# Nanobody design against the biotin carboxyl carrier protein

The starting design was a 114-residue nanobody (VHH) with no confidently predicted position on its target, the biotin carboxyl carrier protein of bacterial acetyl-CoA carboxylase. Every structure and effect described here came from computer prediction, not from measurement.

Target sequence: GHTVKSPMVGTFYRASNPGAKPFVEIGDTIKEGETICIVEAMKILNEIEADKSGTVTKILVDNGQAVEYGQPLYVIE

Starting nanobody: QVQLQESGGGLVQAGGSLRLSCAASGSLSSFPLVGWYRQAPGKQREFVAISNDEDAKYAGSVKGRFTISRDNAKNTVYLQMNSLEPEDTAVYYCNVIGSRSFYWGQGTQVTVSA

The two are predicted to dock like this:
Amino acid sequence: GHTVKSPMVGTFYRASNPGAKPFVEIGDTIKEGETICIVEAMKILNEIEADKSGTVTKILVDNGQAVEYGQPLYVIE
Amino acid sequence: QVQLQESGGGLVQAGGSLRLSCAASGSLSSFPLVGWYRQAPGKQREFVAISNDEDAKYAGSVKGRFTISRDNAKNTVYLQMNSLEPEDTAVYYCNVIGSRSFYWGQGTQVTVSA
């Protein structure tokens, strides 16, 4: 399957704020350009968009985990 | 759409300094984050520096030697590189990051001779 990778260094969040519904869950069908997570850097919340359409089969990073440039975040089919 | 063009790279002896510039074709004030990455031969592109208007973060290998800055009036991002080492040899890429937009430059070669 296709791996969606972080375009930047930062902290990974599954939702727009604490307590909000996650952007995506395993089993969701998503479209290219749809916001799927946040990577926060320097107190700026950056929306990460899916780079291809498909169904989310894995979430590879925990909420609140630090991520590097190029780090896999999701697997989609 | 924003286009970025790096300049200021070149050949320098170890211990030397270079200042890289990254000219943007549009307003940098639309991009809260700016950054620099580098790619050495045979390696993956790696993080060097990222900055907002107040603070900056650096990769451990360059901390204390490199300084990222930007001038929104000139739509230019800078990387001051001091105390260069041969291990700093790479193509350096700037990027700018908005909430839904990520733009990369074409890169500029930096070569540090022993």
């Amino acid at each position: 399957g296709h791996t969606v990778k972080s375009p930047m260094v930062g902290t990974f969040y599954r939702a727009s704020n604490p307590g909000a519904k996650p952007f995506v869950e395993i089993g969701d069908t998503i479209k290219e350009g749809e916001t799927i997570c946040i990577v926060e850097a320097m107190k700026i919340l950056n929306e990460i968009e899916a780079d291809k359409s498909g169904t989310v089969t894995k979430i590879l990073v925990d909420n609140g985990q630090a991520v590097e440039y190029g780090q896999p975040l999701y697997v989609i089919e | 759409q924003v286009q970025l063009q790096e300049s200021g790279g070149g050949l320098v002896q170890a211990g030397g300094s270079l200042r890289l510039s990254c000219a943007a074709s549009g307003s940098l004030s639309s991009f809260p984050l700016v950054g620099w990455y580098r790619q050495a031969p045979g390696k993956q592109r790696e993080f060097v520096a990222i900055s907002n208007d107040e603070d900056a973060k650096y990769a451990g290998s360059v901390k204390g030697r490199f300084t990222i800055s930007r001038d929104n009036a000139k739509n230019t991002v800078y990387l001051q590189m001091n105390s260069l080492e041969p291990e700093d040899t790479a193509v350096y890429y700037c990027n700018v990051i908005g909430s839904r937009s990520f733009y990369w430059g074409q890169g500029t070669q930096v070569t540090v001779s022993a």

Residues are numbered sequentially along each chain, not by an antibody scheme. Each candidate was made by changing the best nanobody so far, called the parent sequence, and was compared with it.

Candidate 1. With valine in place of Leu33 in CDR1 and valine in place of Arg100 in CDR3, the nanobody ranked worse. The changes shortened a hydrophobic side chain and removed a positive charge. Neither version had a reliable pose, so contacts could not explain the difference.

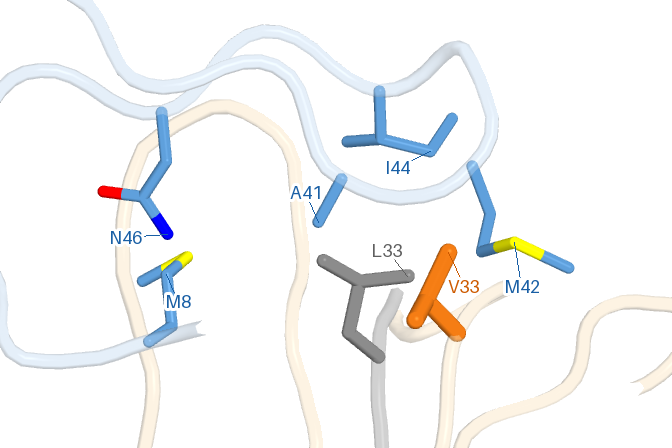
Valine in place of Leu33 near target Ala41, Met42 and Ile44, with the old side chain gray, the new one orange and target residues blue. The close-ups each come from a single predicted structure, whose polar contacts are dashed; the text counts only contacts that most of the models share.

Candidate 2. Glycine in place of Leu33, together with alanine in place of Phe102 in CDR3, gave weaker predicted binding. Both changes stripped away hydrophobic surface, and the placement on the target remained uncertain.

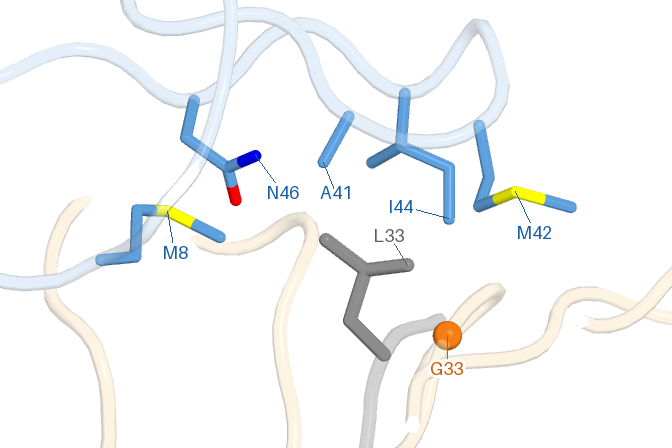
Glycine in place of Leu33, with target Met8, Ala41, Met42 and Ile44.

Candidate 3. Glutamine in place of Leu33 and asparagine in place of Arg100 were expected to make a weaker binder. Neutral amides replaced a hydrophobic group and a charge, again without a dependable pose to interpret.

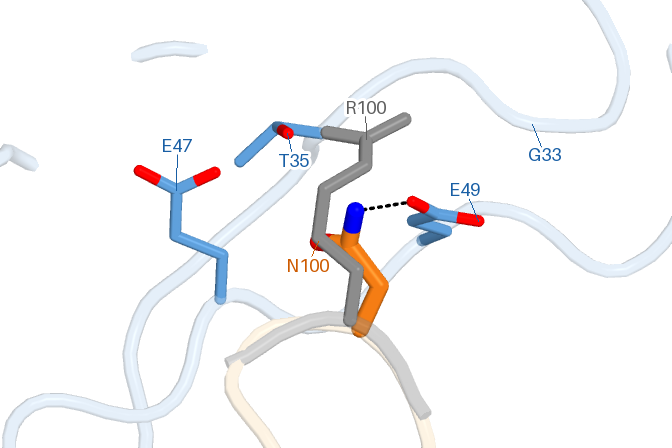
Asparagine in place of Arg100, with target Thr35, Glu47 and Glu49.

Candidate 4. Threonine in place of Ala56 in CDR2 and serine in place of Phe102 ranked worse. The two small polar side chains did not settle the nanobody on a site, and the starting design remained the parent sequence.

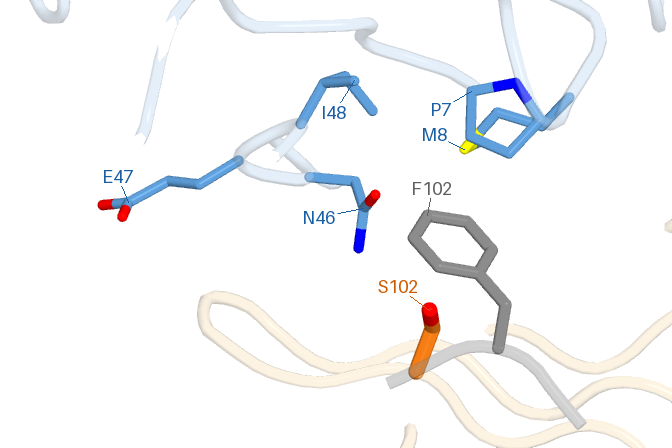
Serine in place of Phe102, with target Pro7, Met8 and Ile48.

Candidate 5. With serine in place of Gly98 and arginine in place of Ser99, both in CDR3, predicted binding was stronger. A confident pose appeared, in which Arg99 lay against target Glu47 and formed both a salt bridge and a backbone-to-backbone hydrogen bond with it. Ser98 made no consistent target contact, although replacing a flexible glycine may have steadied the loop. Both changes were carried forward without their contributions being separated.

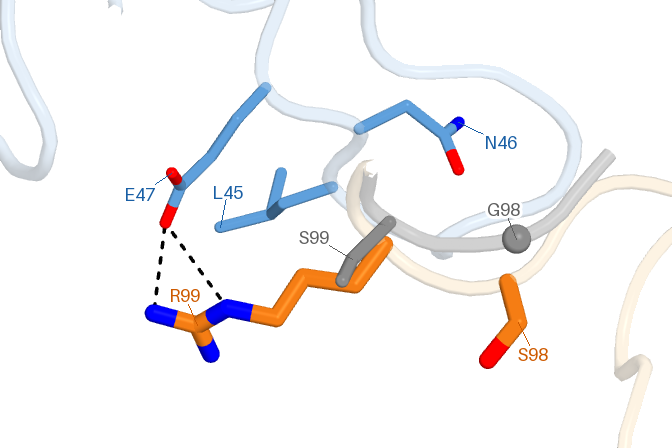
Serine in place of Gly98 and arginine in place of Ser99, with target Leu45, Asn46 and Glu47.

Candidate 6. Arginine in place of Lys57 in CDR2 ranked about the same. Both long, positively charged side chains rested against target Met42, which suggested that either could cover the methionine. The parent sequence kept its lysine.

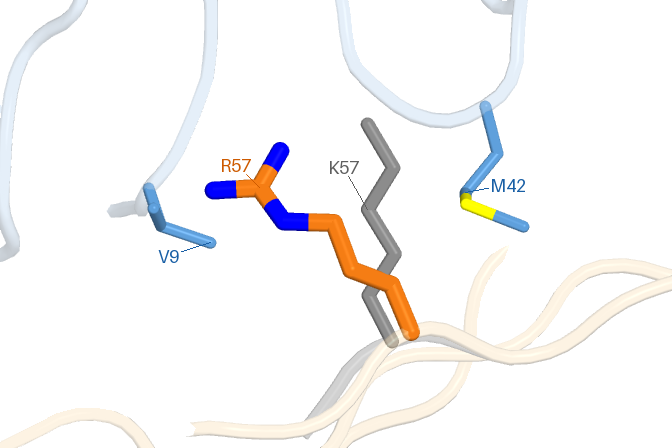
Arginine in place of Lys57, with target Val9 and Met42.

Candidate 7. Valine in place of Ile50 and isoleucine in place of Asn52, both in CDR2, made predicted binding far weaker. In the parent sequence, Ile50 touched target Val9 and Met42, while Asn52 lay against Met42 and hydrogen-bonded to its backbone. Valine has less reach and isoleucine cannot make that side-chain bond, so either change might have caused the loss of a reliable pose.

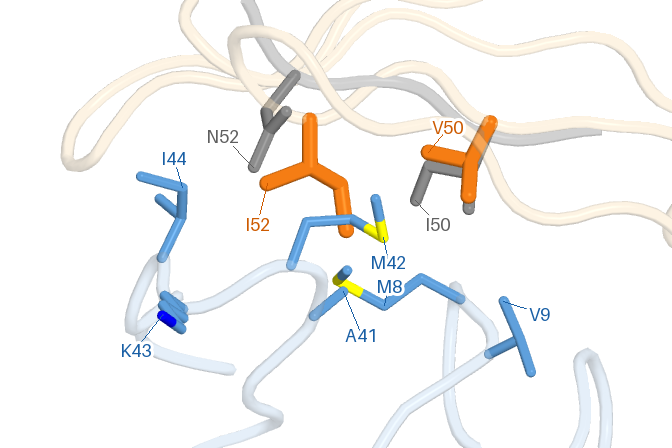
Valine in place of Ile50 and isoleucine in place of Asn52, overlaid on the parent pose with target Val9 and Met42.

Candidate 8. Histidine in place of Arg99 and lysine in place of Arg100 left predicted binding essentially unchanged. Lys100 preserved the arginine's packing and salt bridges with target Glu47 and Glu49, as expected of another long, positive side chain. His99 only grazed target Asn46 and Glu47, so the bonds made by Arg99 appeared dispensable in this combination. Neither change was kept.

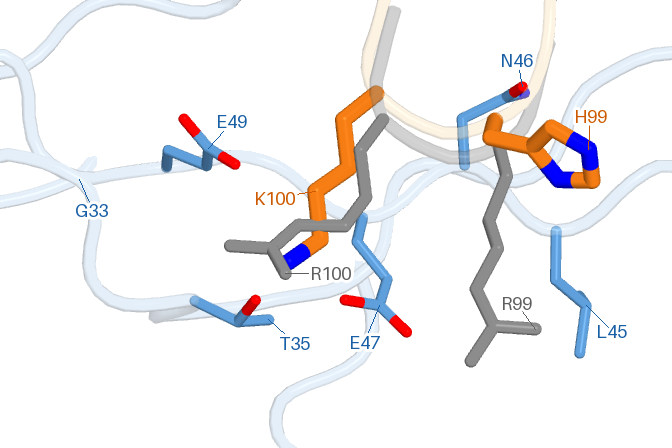
Histidine in place of Arg99 and lysine in place of Arg100, with target Asn46, Glu47 and Glu49.

Candidate 9. A nanobody with glutamate in place of Asp55 in CDR2 and serine in place of Arg99 was predicted to bind more weakly. Asp55 had only brushed target Met42, whereas Arg99 had paired with target Glu47. The pose became uncertain, possibly through loss of that charge pair, though the longer acid at 55 could also have contributed.

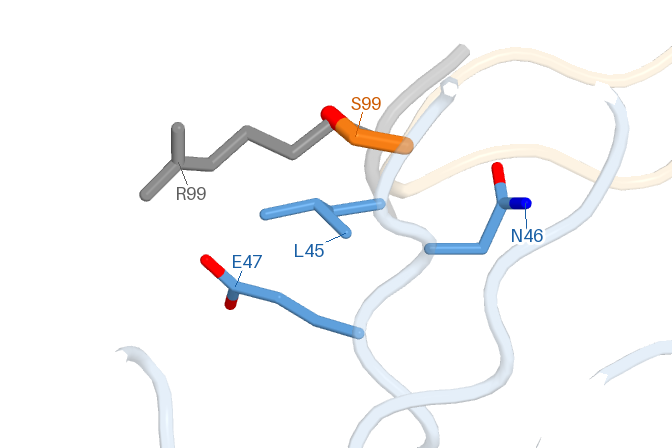
Serine in place of Arg99, with target Leu45, Asn46 and Glu47.

Candidate 10. Glutamate in place of Ile50 and threonine in place of Asn52 ranked better. Glu50 still lay against target Met42 but no longer reached Val9. Thr52 gave up the hydrogen bond to the Met42 backbone and touched both Met42 and Ile44, while the nanobody's Leu33 lost contact with target Ala41 and Ile44. With more contacts lost than gained, the improvement had no clear structural explanation. The pair became part of the parent sequence.

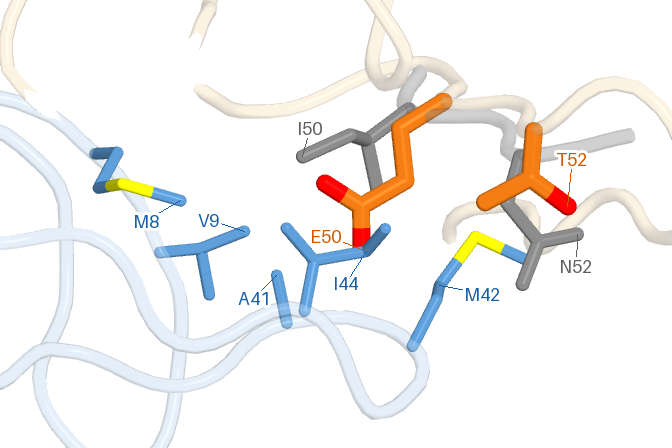
Glutamate in place of Ile50 and threonine in place of Asn52, with target Val9, Met42 and Ile44.

Candidate 11. Serine in place of Arg99, this time alone, weakened predicted binding. The backbone hydrogen bond to target Glu47 survived, but the packing and salt bridge disappeared. Arginine therefore seemed to add something through its side chain, although the histidine in candidate 8 suggested that size might matter as well as charge.

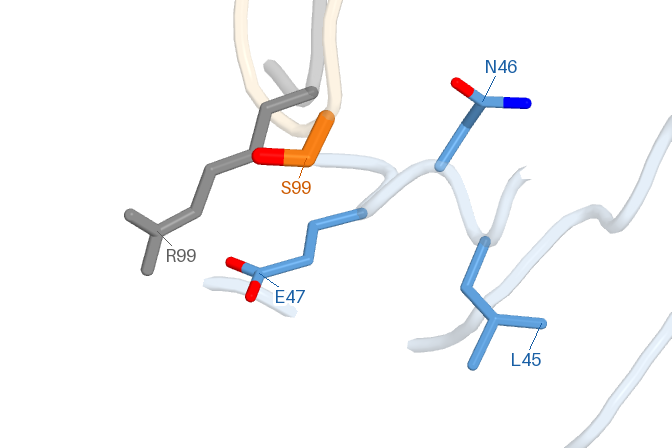
Serine in place of Arg99, beside target Asn46 and Glu47.

Candidate 12. Methionine in place of Glu50 and glutamate in place of Arg100 were expected to give a much weaker binder. Glu50 had contacted target Met42, and Arg100 had made a hydrogen bond to target Thr35 and salt bridges with Glu47 and Glu49. No confident pose remained. Repulsion between Glu100 and the target's two glutamates was a plausible cause, but the methionine was not tested separately.

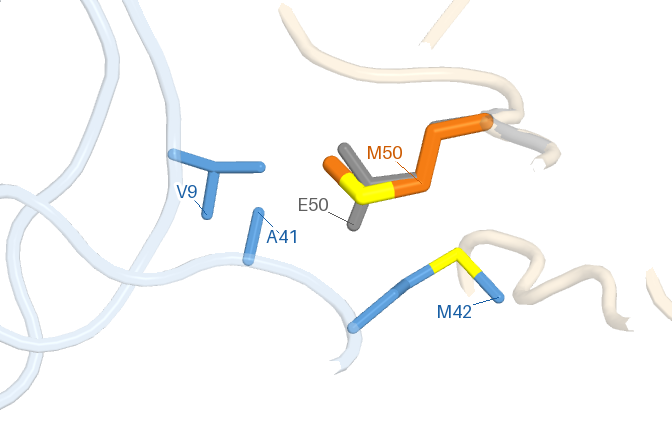
Methionine in place of Glu50, overlaid on the parent pose with target Val9, Ala41 and Met42.

Candidate 13. With tryptophan in place of Ser51 in CDR2 and histidine in place of Arg100, the nanobody ranked far worse and could not be placed reliably. Ser51 had made only marginal contact with target Met42, and a bulky ring there may have distorted CDR2. Histidine, shorter than arginine and mostly uncharged, was also a poor substitute for salt bridges with target Glu47 and Glu49.

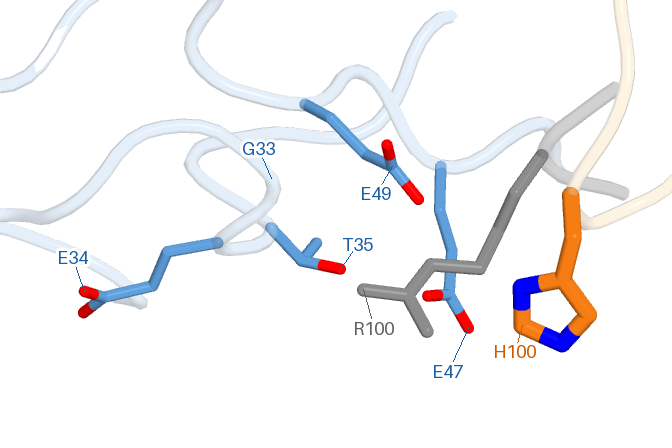
Histidine in place of Arg100, overlaid on the parent pose with target Thr35, Glu47 and Glu49.

Candidate 14. Isoleucine in place of Thr52 made predicted binding far weaker. Threonine had fitted against target Met42 and Ile44, whereas isoleucine left the pose undefined. Despite its hydrophobic neighbors, this position seemed to prefer a compact polar residue: asparagine and threonine both supported a pose, while neither candidate with isoleucine had one.

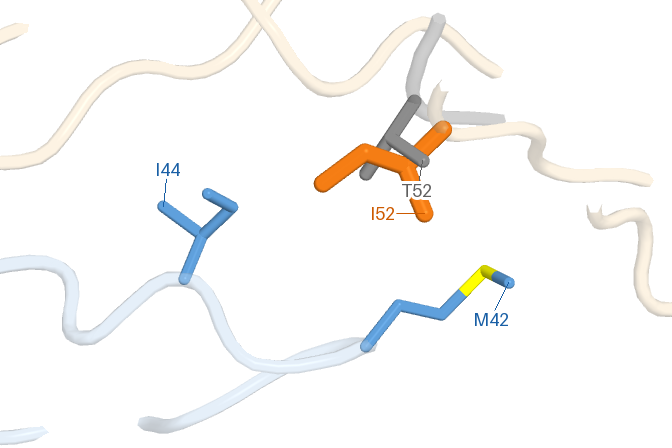
Isoleucine in place of Thr52, with target Met42 and Ile44.

Candidate 15. Tyrosine in place of Asp55 and tyrosine in place of Arg100 ranked far worse. One ring replaced a small acid at the edge of target Met42, and the other removed the charge that had paired with target Glu47 and Glu49. The pose became unreliable, which fitted a need for positive charge at 100 without ruling out an effect at 55.

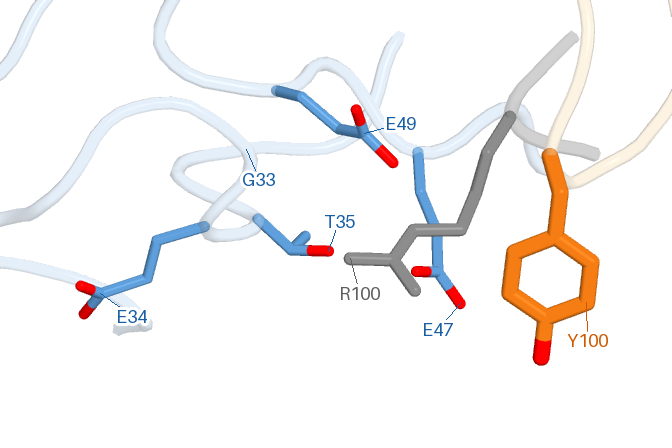
Tyrosine in place of Arg100, overlaid on the parent pose with target Thr35, Glu47 and Glu49.

Candidate 16. With isoleucine in place of Arg99 and glycine in place of Arg100, the nanobody was predicted to bind much more weakly. Both arginines had formed salt bridges with target Glu47, and Arg100 had also reached Glu49 and Thr35. Removing both charges probably left CDR3 without its hold on this acidic patch, and no dependable pose was found.

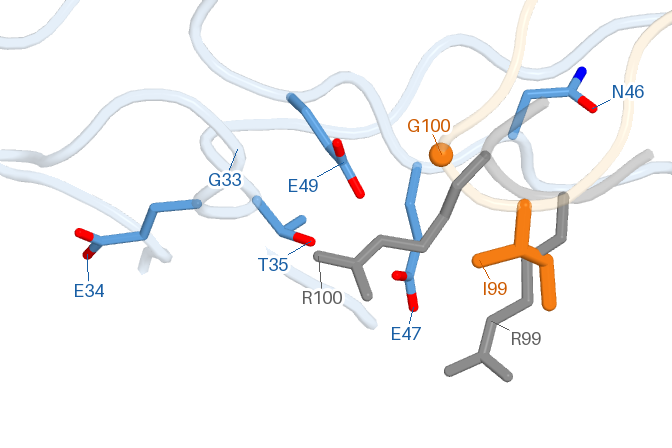
Isoleucine in place of Arg99 and glycine in place of Arg100, with target Thr35, Glu47 and Glu49.

Candidate 17. Leucine in place of Phe102 made predicted binding far stronger. Leucine kept the contacts with target Pro7 and Met8 but dropped the one with Ile48. Elsewhere, the nanobody's Leu33 regained target Ala41 and Ile44, and framework Tyr37 came to rest against target Val9, while Arg100 lost its salt bridge with target Glu49. A smaller but still hydrophobic side chain may have let the nanobody seat more closely. The change was carried forward.

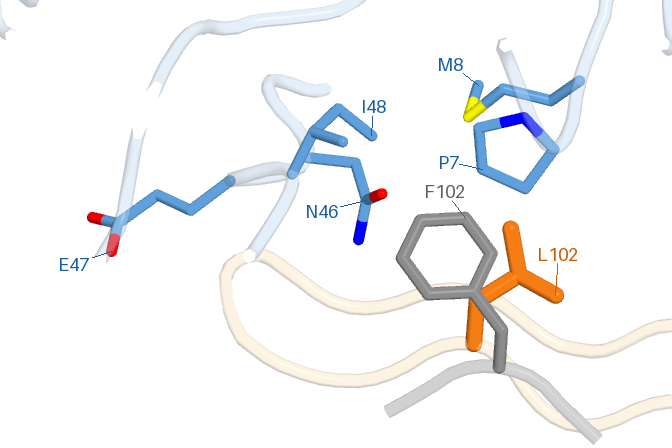
Leucine in place of Phe102, with target Pro7, Met8 and Ile48.

Candidate 18. Tryptophan in place of Leu33 was expected to make a far weaker binder. Leucine had nestled among target Ala41, Met42 and Ile44, and the confident pose vanished with its replacement. The large, rigid indole ring probably did not fit that space.

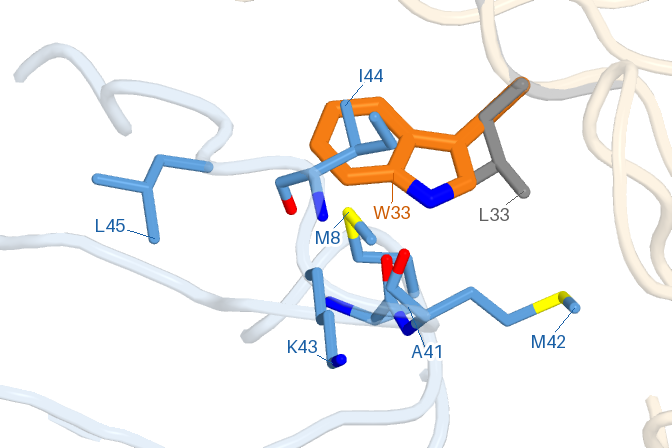
Tryptophan in place of Leu33, overlaid on the parent pose with target Ala41, Met42 and Ile44.

Candidate 19. Tyrosine in place of Arg99 and threonine in place of Arg100 ranked far worse. Tyr99 kept the backbone hydrogen bond to target Glu47 but lay against Ile44 instead of Glu47. Thr100 scarcely reached Glu47, where arginine had formed a salt bridge. The nanobody's Ser98 and Ser101 also lost their backbone hydrogen bonds to target Asn46, suggesting that the pair of changes had loosened the loop as a whole.

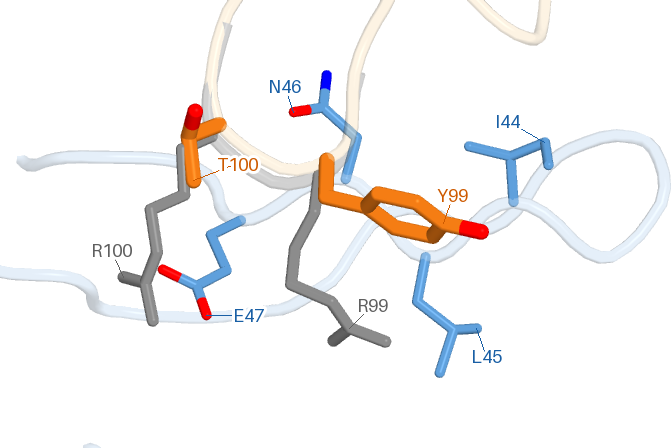
Tyrosine in place of Arg99 and threonine in place of Arg100, with target Ile44, Asn46 and Glu47.

The best design overall was candidate 17, which ranked far better than the start and had a confidently predicted interface. It differed from the starting nanobody by Glu50, Thr52, Ser98, Arg99 and Leu102.

Final nanobody: QVQLQESGGGLVQAGGSLRLSCAASGSLSSFPLVGWYRQAPGKQREFVAESTDEDAKYAGSVKGRFTISRDNAKNTVYLQMNSLEPEDTAVYYCNVISRRSLYWGQGTQVTVSA

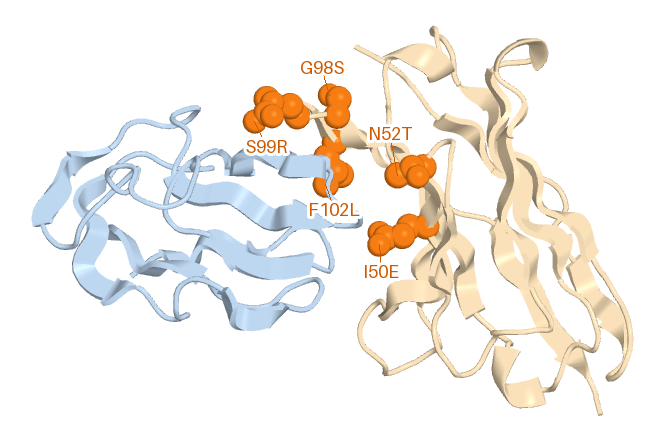
The whole final complex, with the target pale blue, the nanobody pale orange and the side chains that differ from the start as orange spheres.

The predictions favored a binder that covered the target's hydrophobic residues with moderately sized side chains. Leucine suited both position 33, against target Ala41, Met42 and Ile44, and position 102, against target Pro7 and Met8. The nanobody's Glu50, Thr52, Asp55 and Lys57 surrounded target Met42, with a compact polar residue preferred at 52 and arginine tolerated at 57. Framework residues also took part: Tyr37 and Phe47 covered target Val9, and Tyr37, Arg45 and Trp104 met target Tyr69, although none of these was varied.

Along target Asn46 and Glu47, the predictions favored backbone hydrogen bonds from CDR3 supported by positive charge. Position 100 did best with arginine or lysine, and every candidate without either ranked worse, though each also carried a second change. At 99, arginine was preferred to serine. The changes to avoid, by these predictions, were tryptophan at 33, isoleucine at 52, a return to phenylalanine at 102, and removal of the positive charge facing target Glu47.